The binder covers a largely helical surface of a DUF6922 domain-containing protein from the Microgenomates group. Leucine, isoleucine and aromatic side chains make up the nonpolar part of this surface, with serines, lysines and an arginine among and around them. The binder is a helical miniprotein of 76 residues.

Target sequence: MRSSQNKIPPFLQGVLWSTKIENLDPRDDKIYIINQVLSYGSLSMIKWLFQTYPKETICDVFLHHPIKDYFPSRFNLVKNYLLKLENRNLDPKSYVKNIPRNFR

Starting binder: DLYELLLEFLKENYPDEAEDAIEDAEDDENYEDELAMAAIAVLKSKDGGREVLRQFIEKAKERGGEDTEDFEFFLN

Co-folded model of the target and the binder:
Amino acid sequence: MRSSQNKIPPFLQGVLWSTKIENLDPRDDKIYIINQVLSYGSLSMIKWLFQTYPKETICDVFLHHPIKDYFPSRFNLVKNYLLKLENRNLDPKSYVKNIPRNFR
Amino acid sequence: DLYELLLEFLKENYPDEAEDAIEDAEDDENYEDELAMAAIAVLKSKDGGREVLRQFIEKAKERGGEDTEDFEFFLN
Repeated sequence: MRSSQNKIPPFLQGVLWSTKIENLDPRDDKIYIINQVLSYGSLSMIKWLFQTYPKETICDVFLHHPIKDYFPSRFNLVKNYLLKLENRNLDPKSYVKNIPRNFR
Repeated sequence: DLYELLLEFLKENYPDEAEDAIEDAEDDENYEDELAMAAIAVLKSKDGGREVLRQFIEKAKERGGEDTEDFEFFLN
């Protein structure tokens, strides 16, 4: 059954650029996958994410394993409208990019 | 395409917020995706914005847009 071991759709490769999808496991690499899709994913990719992982798992990764890669609007969408965390006091500095290409 | 239509609906209903969304997205290689996310966030934050999103989806379906399922997911 090795030919079907990749459970991650190929269309996700565009946001999972750190490694080939063939090397990723949806369980072992969930933190990376969730973070990349939330911060960079298309609408289709985010839909796949919520159809693939329980919302509780996505929320746990977002809260406890933040990455600093979000545009402000994306952070607001994910926090307040996808995960409904509008009542949580989260520091945007842990999530929102400072200045892209900060190095001259 | 659908992202340009969404932006038209945002500009017609919330022009100041549309300008902000365009500025937020313009430095991203994935400009269209970021613009769509910003537009959805603006629409979901506004009274009546959910109706604007529904009208956009209806118009997109009239044009034969096949990708409306993604936007419908975010409507709910």

All structures and outcomes here are computed, not measured, with effects on binding inferred from how well each modelled interface scores.

At the start, the binder's third helix lays Met37, Ile40 and Ala41 across a patch formed by the target's Leu43, Ile46 and Leu77, while its Glu34 forms a salt bridge with target Arg74. The fifth helix contributes Asp70, Phe71, Phe73 and Phe74. Each round edits the current lead, initially this starting design, and is compared with it.

## Round 1: Phe74→Ile

Phe74→Ile is predicted to impair binding. In the fifth helix, the binder's Phe74 rests against the target's Leu43, Ile46 and Leu82, but with isoleucine there the complex cannot be modelled reliably. Isoleucine is also hydrophobic, yet it is shorter and branches near the backbone, so it may fail to span this patch. Phe74 stays.

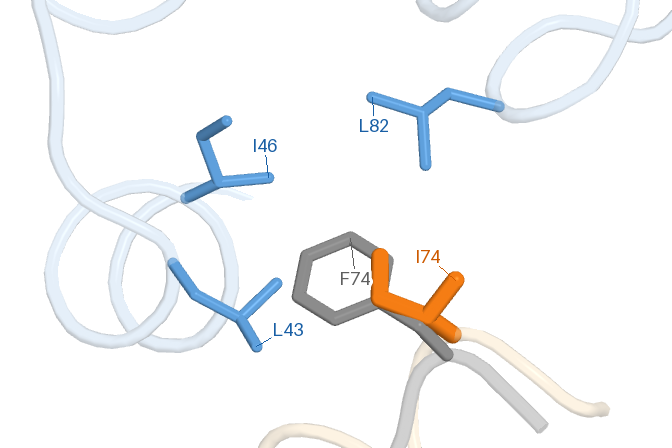
Binder edit Phe74→Ile beside target Leu43, Ile46 and Leu82, with the old side chain in gray, the new one in orange and target residues in blue. Dashes in these pictures mark polar contacts in a single prediction; only those that persist from model to model count as bonds in the text.

## Round 2: Phe73→Tyr

With Phe73→Tyr, the design scores below the current lead. The original ring, also in the fifth helix, lies against target Lys47, and the variant has no dependable placement. Tyrosine adds only a hydroxyl, which could be costly to bury without a partner, though the contacts do not establish this. The edit is dropped.

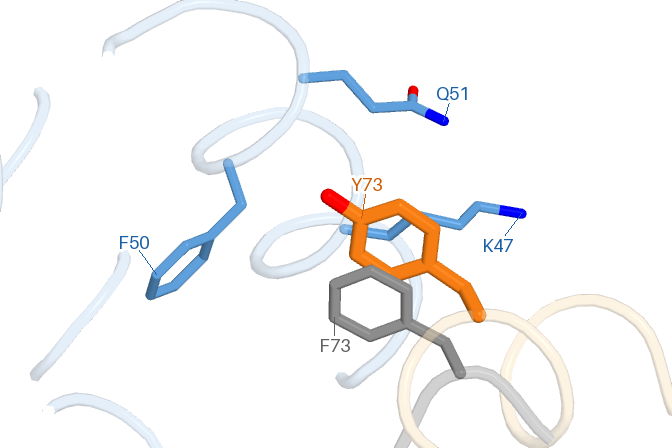
Binder edit Phe73→Tyr near target Lys47, Phe50 and Gln51.

## Round 3: Met37→Val

Met37→Val gives a large predicted gain. Methionine reaches from the binder's third helix to the target's Leu43, Ile46, Arg74 and Leu77, whereas valine touches only Leu43 and Arg74. Nearby, binder Ala36 now meets target Leu43, and binder Ala41 meets target Ser73. A compact nonpolar side chain probably lets the helix settle more snugly, so that its neighbours share the contact. This design becomes the current lead.

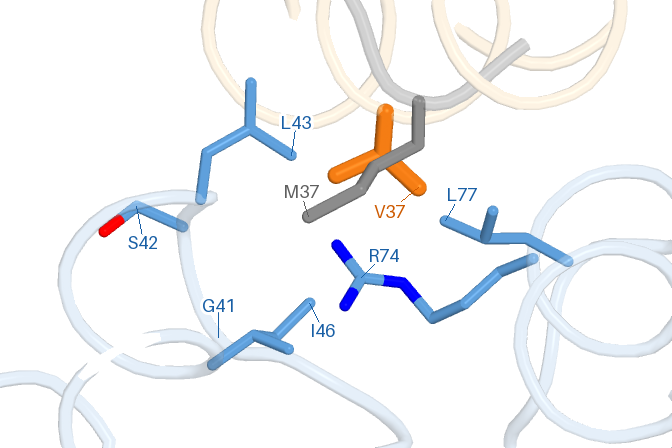
Binder edit Met37→Val among target Leu43, Ile46, Arg74 and Leu77.

## Round 4: Val37→Glu

Val37→Glu is expected to hurt badly. Valine's contacts with target Leu43 and Arg74 give way to an uncertain binding arrangement. Although glutamate could in principle pair with the arginine, it likely pushes a longer, charged side chain into a tight and partly hydrophobic space. Val37 is retained.

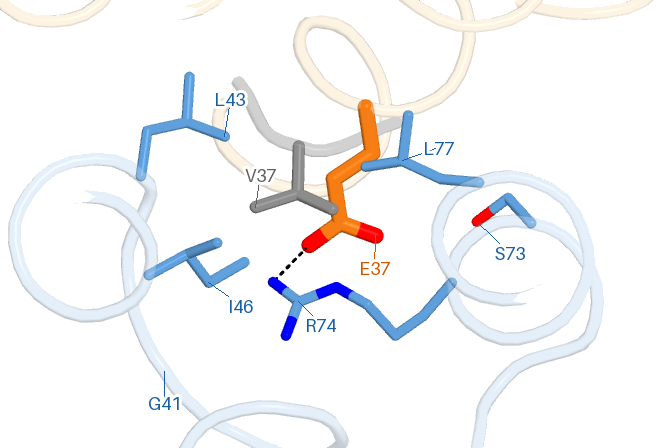
Binder edit Val37→Glu near target Leu43, Ile46, Arg74 and Leu77.

## Round 5: Ala38→Leu and Lys44→Met

Together, Ala38→Leu and Lys44→Met score about level with the current lead. Both lie in the third helix. Ala38 only grazes target Ser73, while leucine reaches target Phe71. Met44 keeps the lysine's contacts with target Leu77 and Tyr81 and adds a hydrogen bond from its backbone to Tyr81.

Elsewhere, binder Asp24 gains contact with target Phe71, but binder Ser45 leaves Tyr81, and binder Arg50 approaches the similarly charged target Lys84. These changes may offset one another. Neither edit is kept.

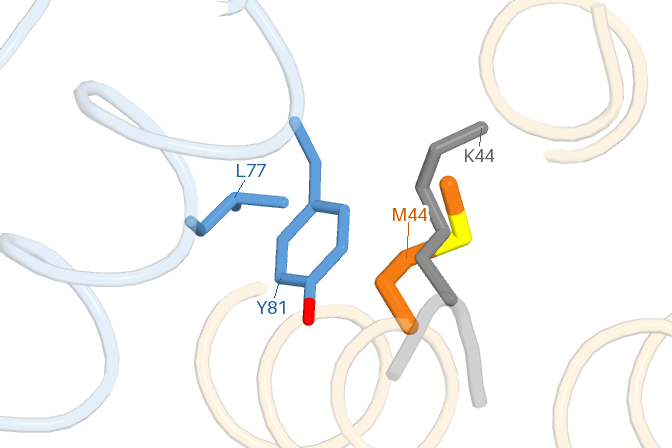
Binder edit Lys44→Met beside target Leu77 and Tyr81.

## Round 6: Ala41→Asp

Ala41→Asp is predicted to improve binding. Alanine, in the third helix, touches the target's Ser73 and Leu77. Aspartate keeps those contacts and hydrogen-bonds to target Asn76 and the backbone of Leu77. Its short side chain seems to put a carboxylate just where polar partners are available, outweighing the contact that binder Val37 loses with target Leu43. The edit is carried forward.

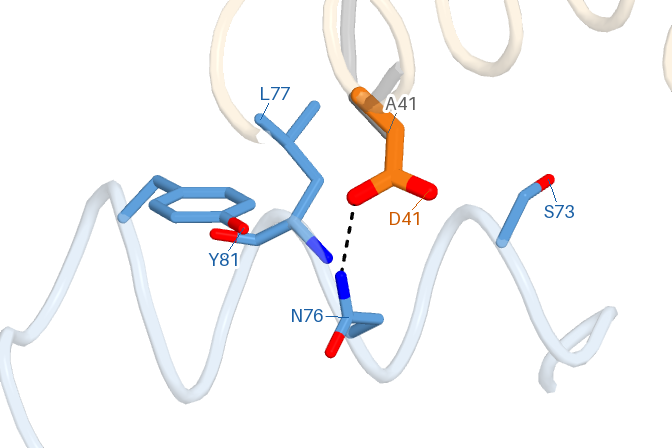
Binder edit Ala41→Asp near target Ser73, Asn76 and Leu77.

## Round 7: Val37→Trp

Val37→Trp brings a large predicted loss. Valine now leans on target Arg74, and replacing it leaves no trustworthy model of the complex. The bulky indole probably holds the third helix away from the target. Alongside the methionine and glutamate results, this suggests that position 37 needs to be small as well as nonpolar. Valine remains.

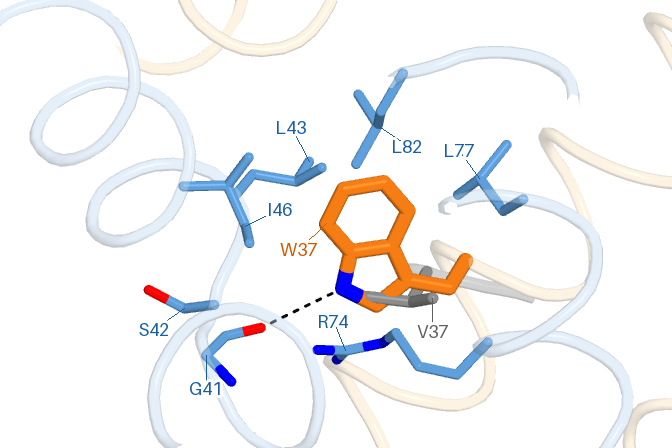
Binder edit Val37→Trp among target Leu43, Ile46, Arg74 and Leu77.

## Round 8: Asp41→Lys

After Asp41→Lys, the design scores far below the current lead. Lysine gives up the aspartate's hydrogen bonds to target Asn76 and Leu77 and lies against target Tyr81 instead. The whole binder shifts: its Asp28 and Glu34 leave target Phe71, and its Val37 trades target Arg74 for Leu77. A long, positive side chain apparently cannot use the polar site that suits aspartate, so Asp41 stays.

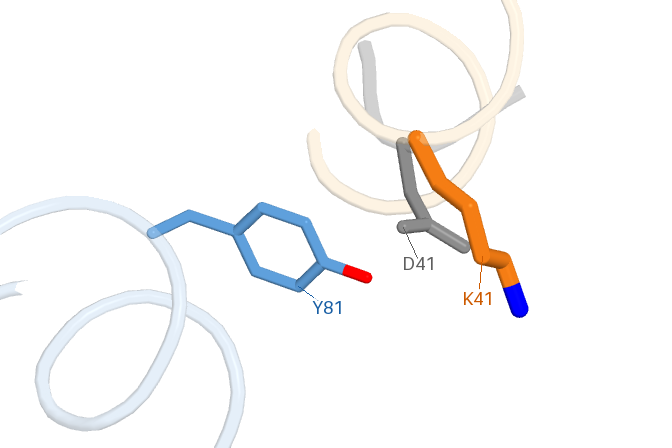
Binder edit Asp41→Lys beside target Tyr81, with the old binder superimposed on the new pose.

## Round 9: Glu34→Asp

Glu34→Asp is predicted to impair binding severely. In the current lead, this third-helix glutamate forms a salt bridge with target Arg74 and also touches target Phe71. Aspartate preserves the bridge but loses the ring contact, and the binder moves, separating its Ala36, Ile40 and Asp41 from target Leu43, Leu77 and Ser73, respectively. New contacts form but do not compensate. Glutamate's extra methylene may allow the charge pairing without displacing the helix. The edit is set aside.

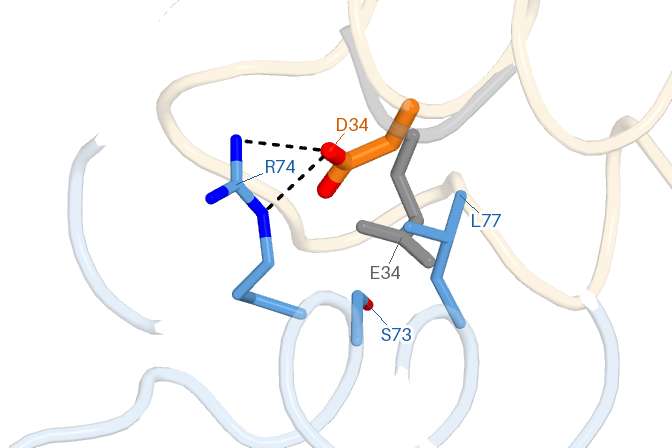
Binder edit Glu34→Asp near target Ser73, Arg74 and Leu77, with the old binder superimposed on the new pose.

## Round 10: Asp27→Thr

Asp27→Thr makes little predicted difference. The aspartate, in the binder's second helix, has no consistent partner on the target, and threonine merely brushes target Phe71. The position seems too peripheral for removing its charge to matter. The current lead is unchanged.

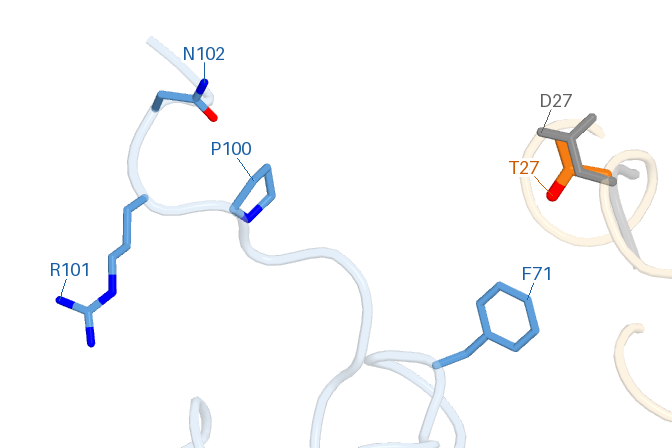
Binder edit Asp27→Thr near target Phe71, Pro100, Arg101 and Asn102.

## Round 11: Asp28→Ala and Phe71→Tyr

The combination of Asp28→Ala and Phe71→Tyr is expected to help. Binder residue 28, in a loop, touches the target's Phe71 before and after the change. The binder's own residue 71, in the fifth helix, likewise stays against target Leu43. Alanine removes a charge beside a nonpolar ring, while tyrosine preserves an aromatic face, but the unchanged contacts do not explain the gain or show which edit supplies it. Both enter the current lead.

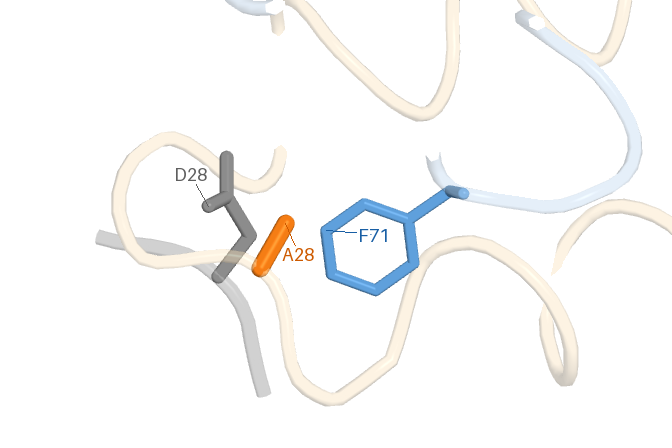
Binder edit Asp28→Ala beside target Phe71.

## Round 12: Glu34→Lys

For Glu34→Lys, the predicted loss is large. Glutamate touches target Phe71 and pairs with target Arg74, whereas the lysine variant finds no convincing fit. Reversing the charge presumably turns attraction to the arginine into repulsion. Taken with the aspartate result, this points to a need for both negative charge and sufficient reach. Glu34 is kept.

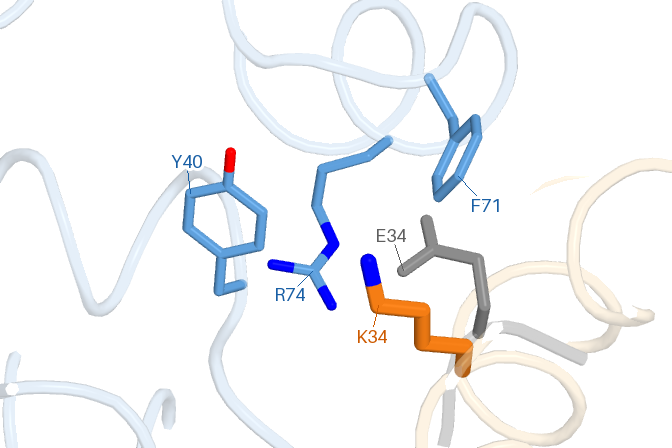
Binder edit Glu34→Lys near target Tyr40, Phe71 and Arg74.

## Round 13: Asp24→Glu

Asp24→Glu scores above the current lead. By now, this second-helix aspartate touches target Pro72 and hydrogen-bonds to the side chain and backbone of target Ser73. Glutamate preserves these interactions and also reaches target Phe71, which binder Asp27 now touches too. The longer side chain appears to add nonpolar contact while keeping its carboxylate anchored. The edit is adopted.

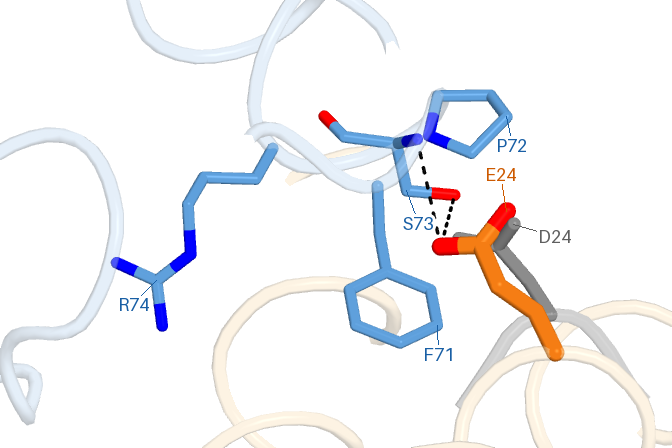
Binder edit Asp24→Glu beside target Phe71, Pro72 and Ser73.

## Round 14: Phe74→Lys and Asn76→Tyr

Phe74→Lys and Asn76→Tyr together are expected to hurt greatly. Beforehand, the binder's Phe74 covers target Leu43, Ile46 and Leu82, while its terminal Asn76 only skims target Lys84. Afterwards, the binder cannot be placed with confidence. A charge on the hydrophobic patch is a plausible cause, given that even isoleucine scores below phenylalanine there, but the edits are not tested separately. Both are discarded.

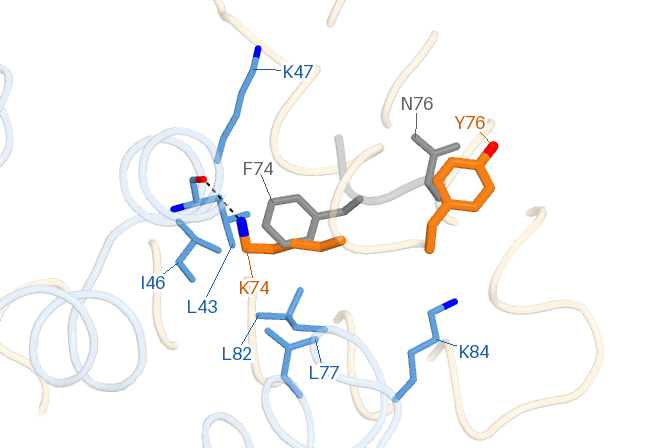
Binder edits Phe74→Lys and Asn76→Tyr near target Leu43, Ile46, Leu82 and Lys84.

## Round 15: Asp27→Lys

Asp27→Lys leaves predicted binding essentially unchanged. Lysine keeps the contact that aspartate now makes with target Phe71 and extends to target Ile99. Since acidic, neutral and basic residues fare similarly here, this edge position probably contributes little. Asp27 remains.

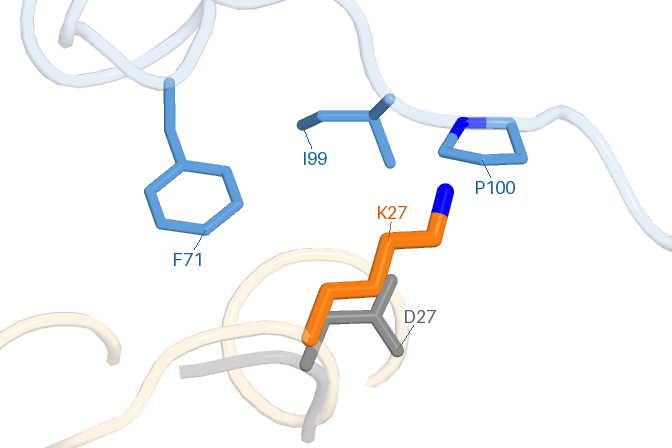
Binder edit Asp27→Lys near target Phe71, Ile99 and Pro100.

## Round 16: Ala38→Leu

On its own, Ala38→Leu scores far below the current lead. Where alanine scarcely reaches target Ser73, leucine presses against both Ser73 and Arg74. Binder Val37 gains contact with target Ser42, but binder Ile40 loses target Leu77, suggesting that the added bulk unsettles the third helix.

In round 5, the same leucine touched target Phe71 in a design with no net change. That design also carried Met44 and lacked later edits such as Asp41 and Glu24, so the cost seems to depend on context. Ala38 stays.

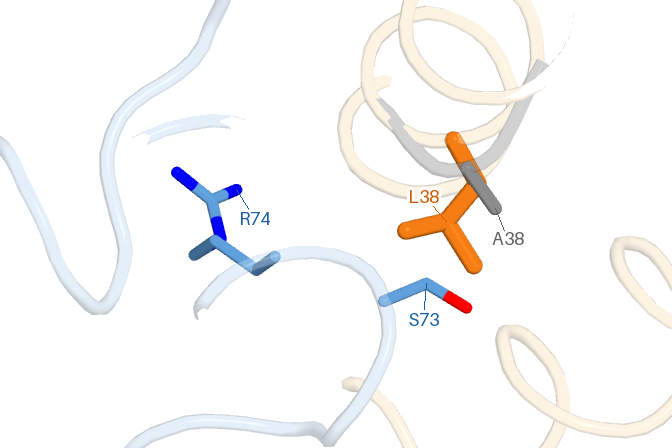
Binder edit Ala38→Leu beside target Ser73 and Arg74.

## Round 17: Tyr71→Asn

Tyr71→Asn produces a large predicted loss. The binder's tyrosine lies against target Leu43, as phenylalanine did before it, but asparagine yields no reliable bound arrangement. A small polar amide is probably a poor substitute for a ring over this leucine, and the ring may also support the binder's own fold. Tyr71 is retained.

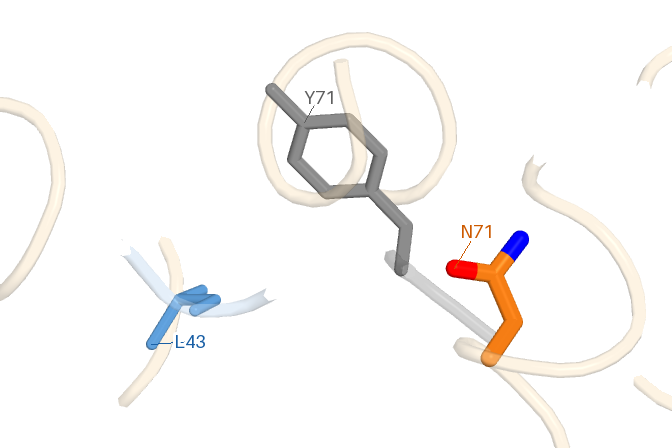
Binder edit Tyr71→Asn beside target Leu43.

## What the target wants

The best design overall is the lead from round 13, which carries Asp24→Glu, Asp28→Ala, Met37→Val, Ala41→Asp and Phe71→Tyr. It scores far above the starting binder, and its interface is predicted with confidence.

Final binder: DLYELLLEFLKENYPDEAEDAIEEAEDAENYEDELAVAAIDVLKSKDGGREVLRQFIEKAKERGGEDTEDYEFFLN

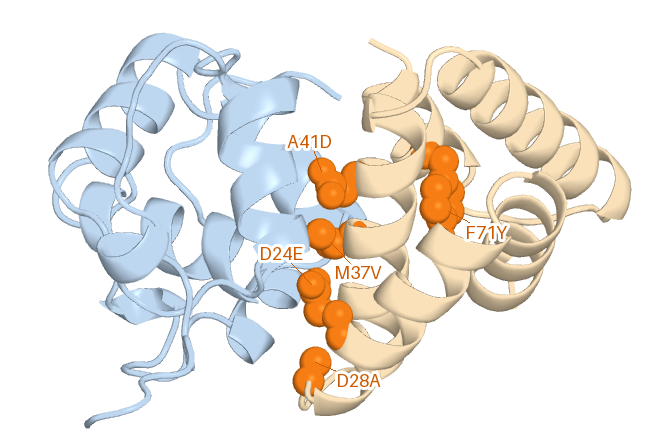
The final complex, with the target in pale blue, the binder in pale orange and the side chains that differ from the start as orange spheres.

The predictions favor aromatic side chains along the binder's fifth helix: Phe74 over target Leu43, Ile46 and Leu82, Phe73 against target Lys47 and Phe50, and a ring at position 71 over Leu43. In the third helix they favor a compact, nonpolar Val37, with alanine beside it at 38. Binder Ile40, which touches target Leu43 and Leu77, and binder Asp70, which bonds to target Ser44 and Lys47, also form part of the interface but are untested.

Around this core, the predictions favor acidic residues of particular lengths: Glu34 for target Arg74, Asp41 for target Asn76 and the Leu77 backbone, and Glu24 for target Ser73 and Phe71. Binder position 27 tolerates varied chemistry, and Ala28 is supported only in combination with Tyr71. The changes to avoid, by these predictions, are bulk or charge at 37, leucine at 38 in the final setting, lysine at 34 or 41, a shorter acid at 34, a hydroxyl on the ring at 73, and loss of the ring at 71 or 74.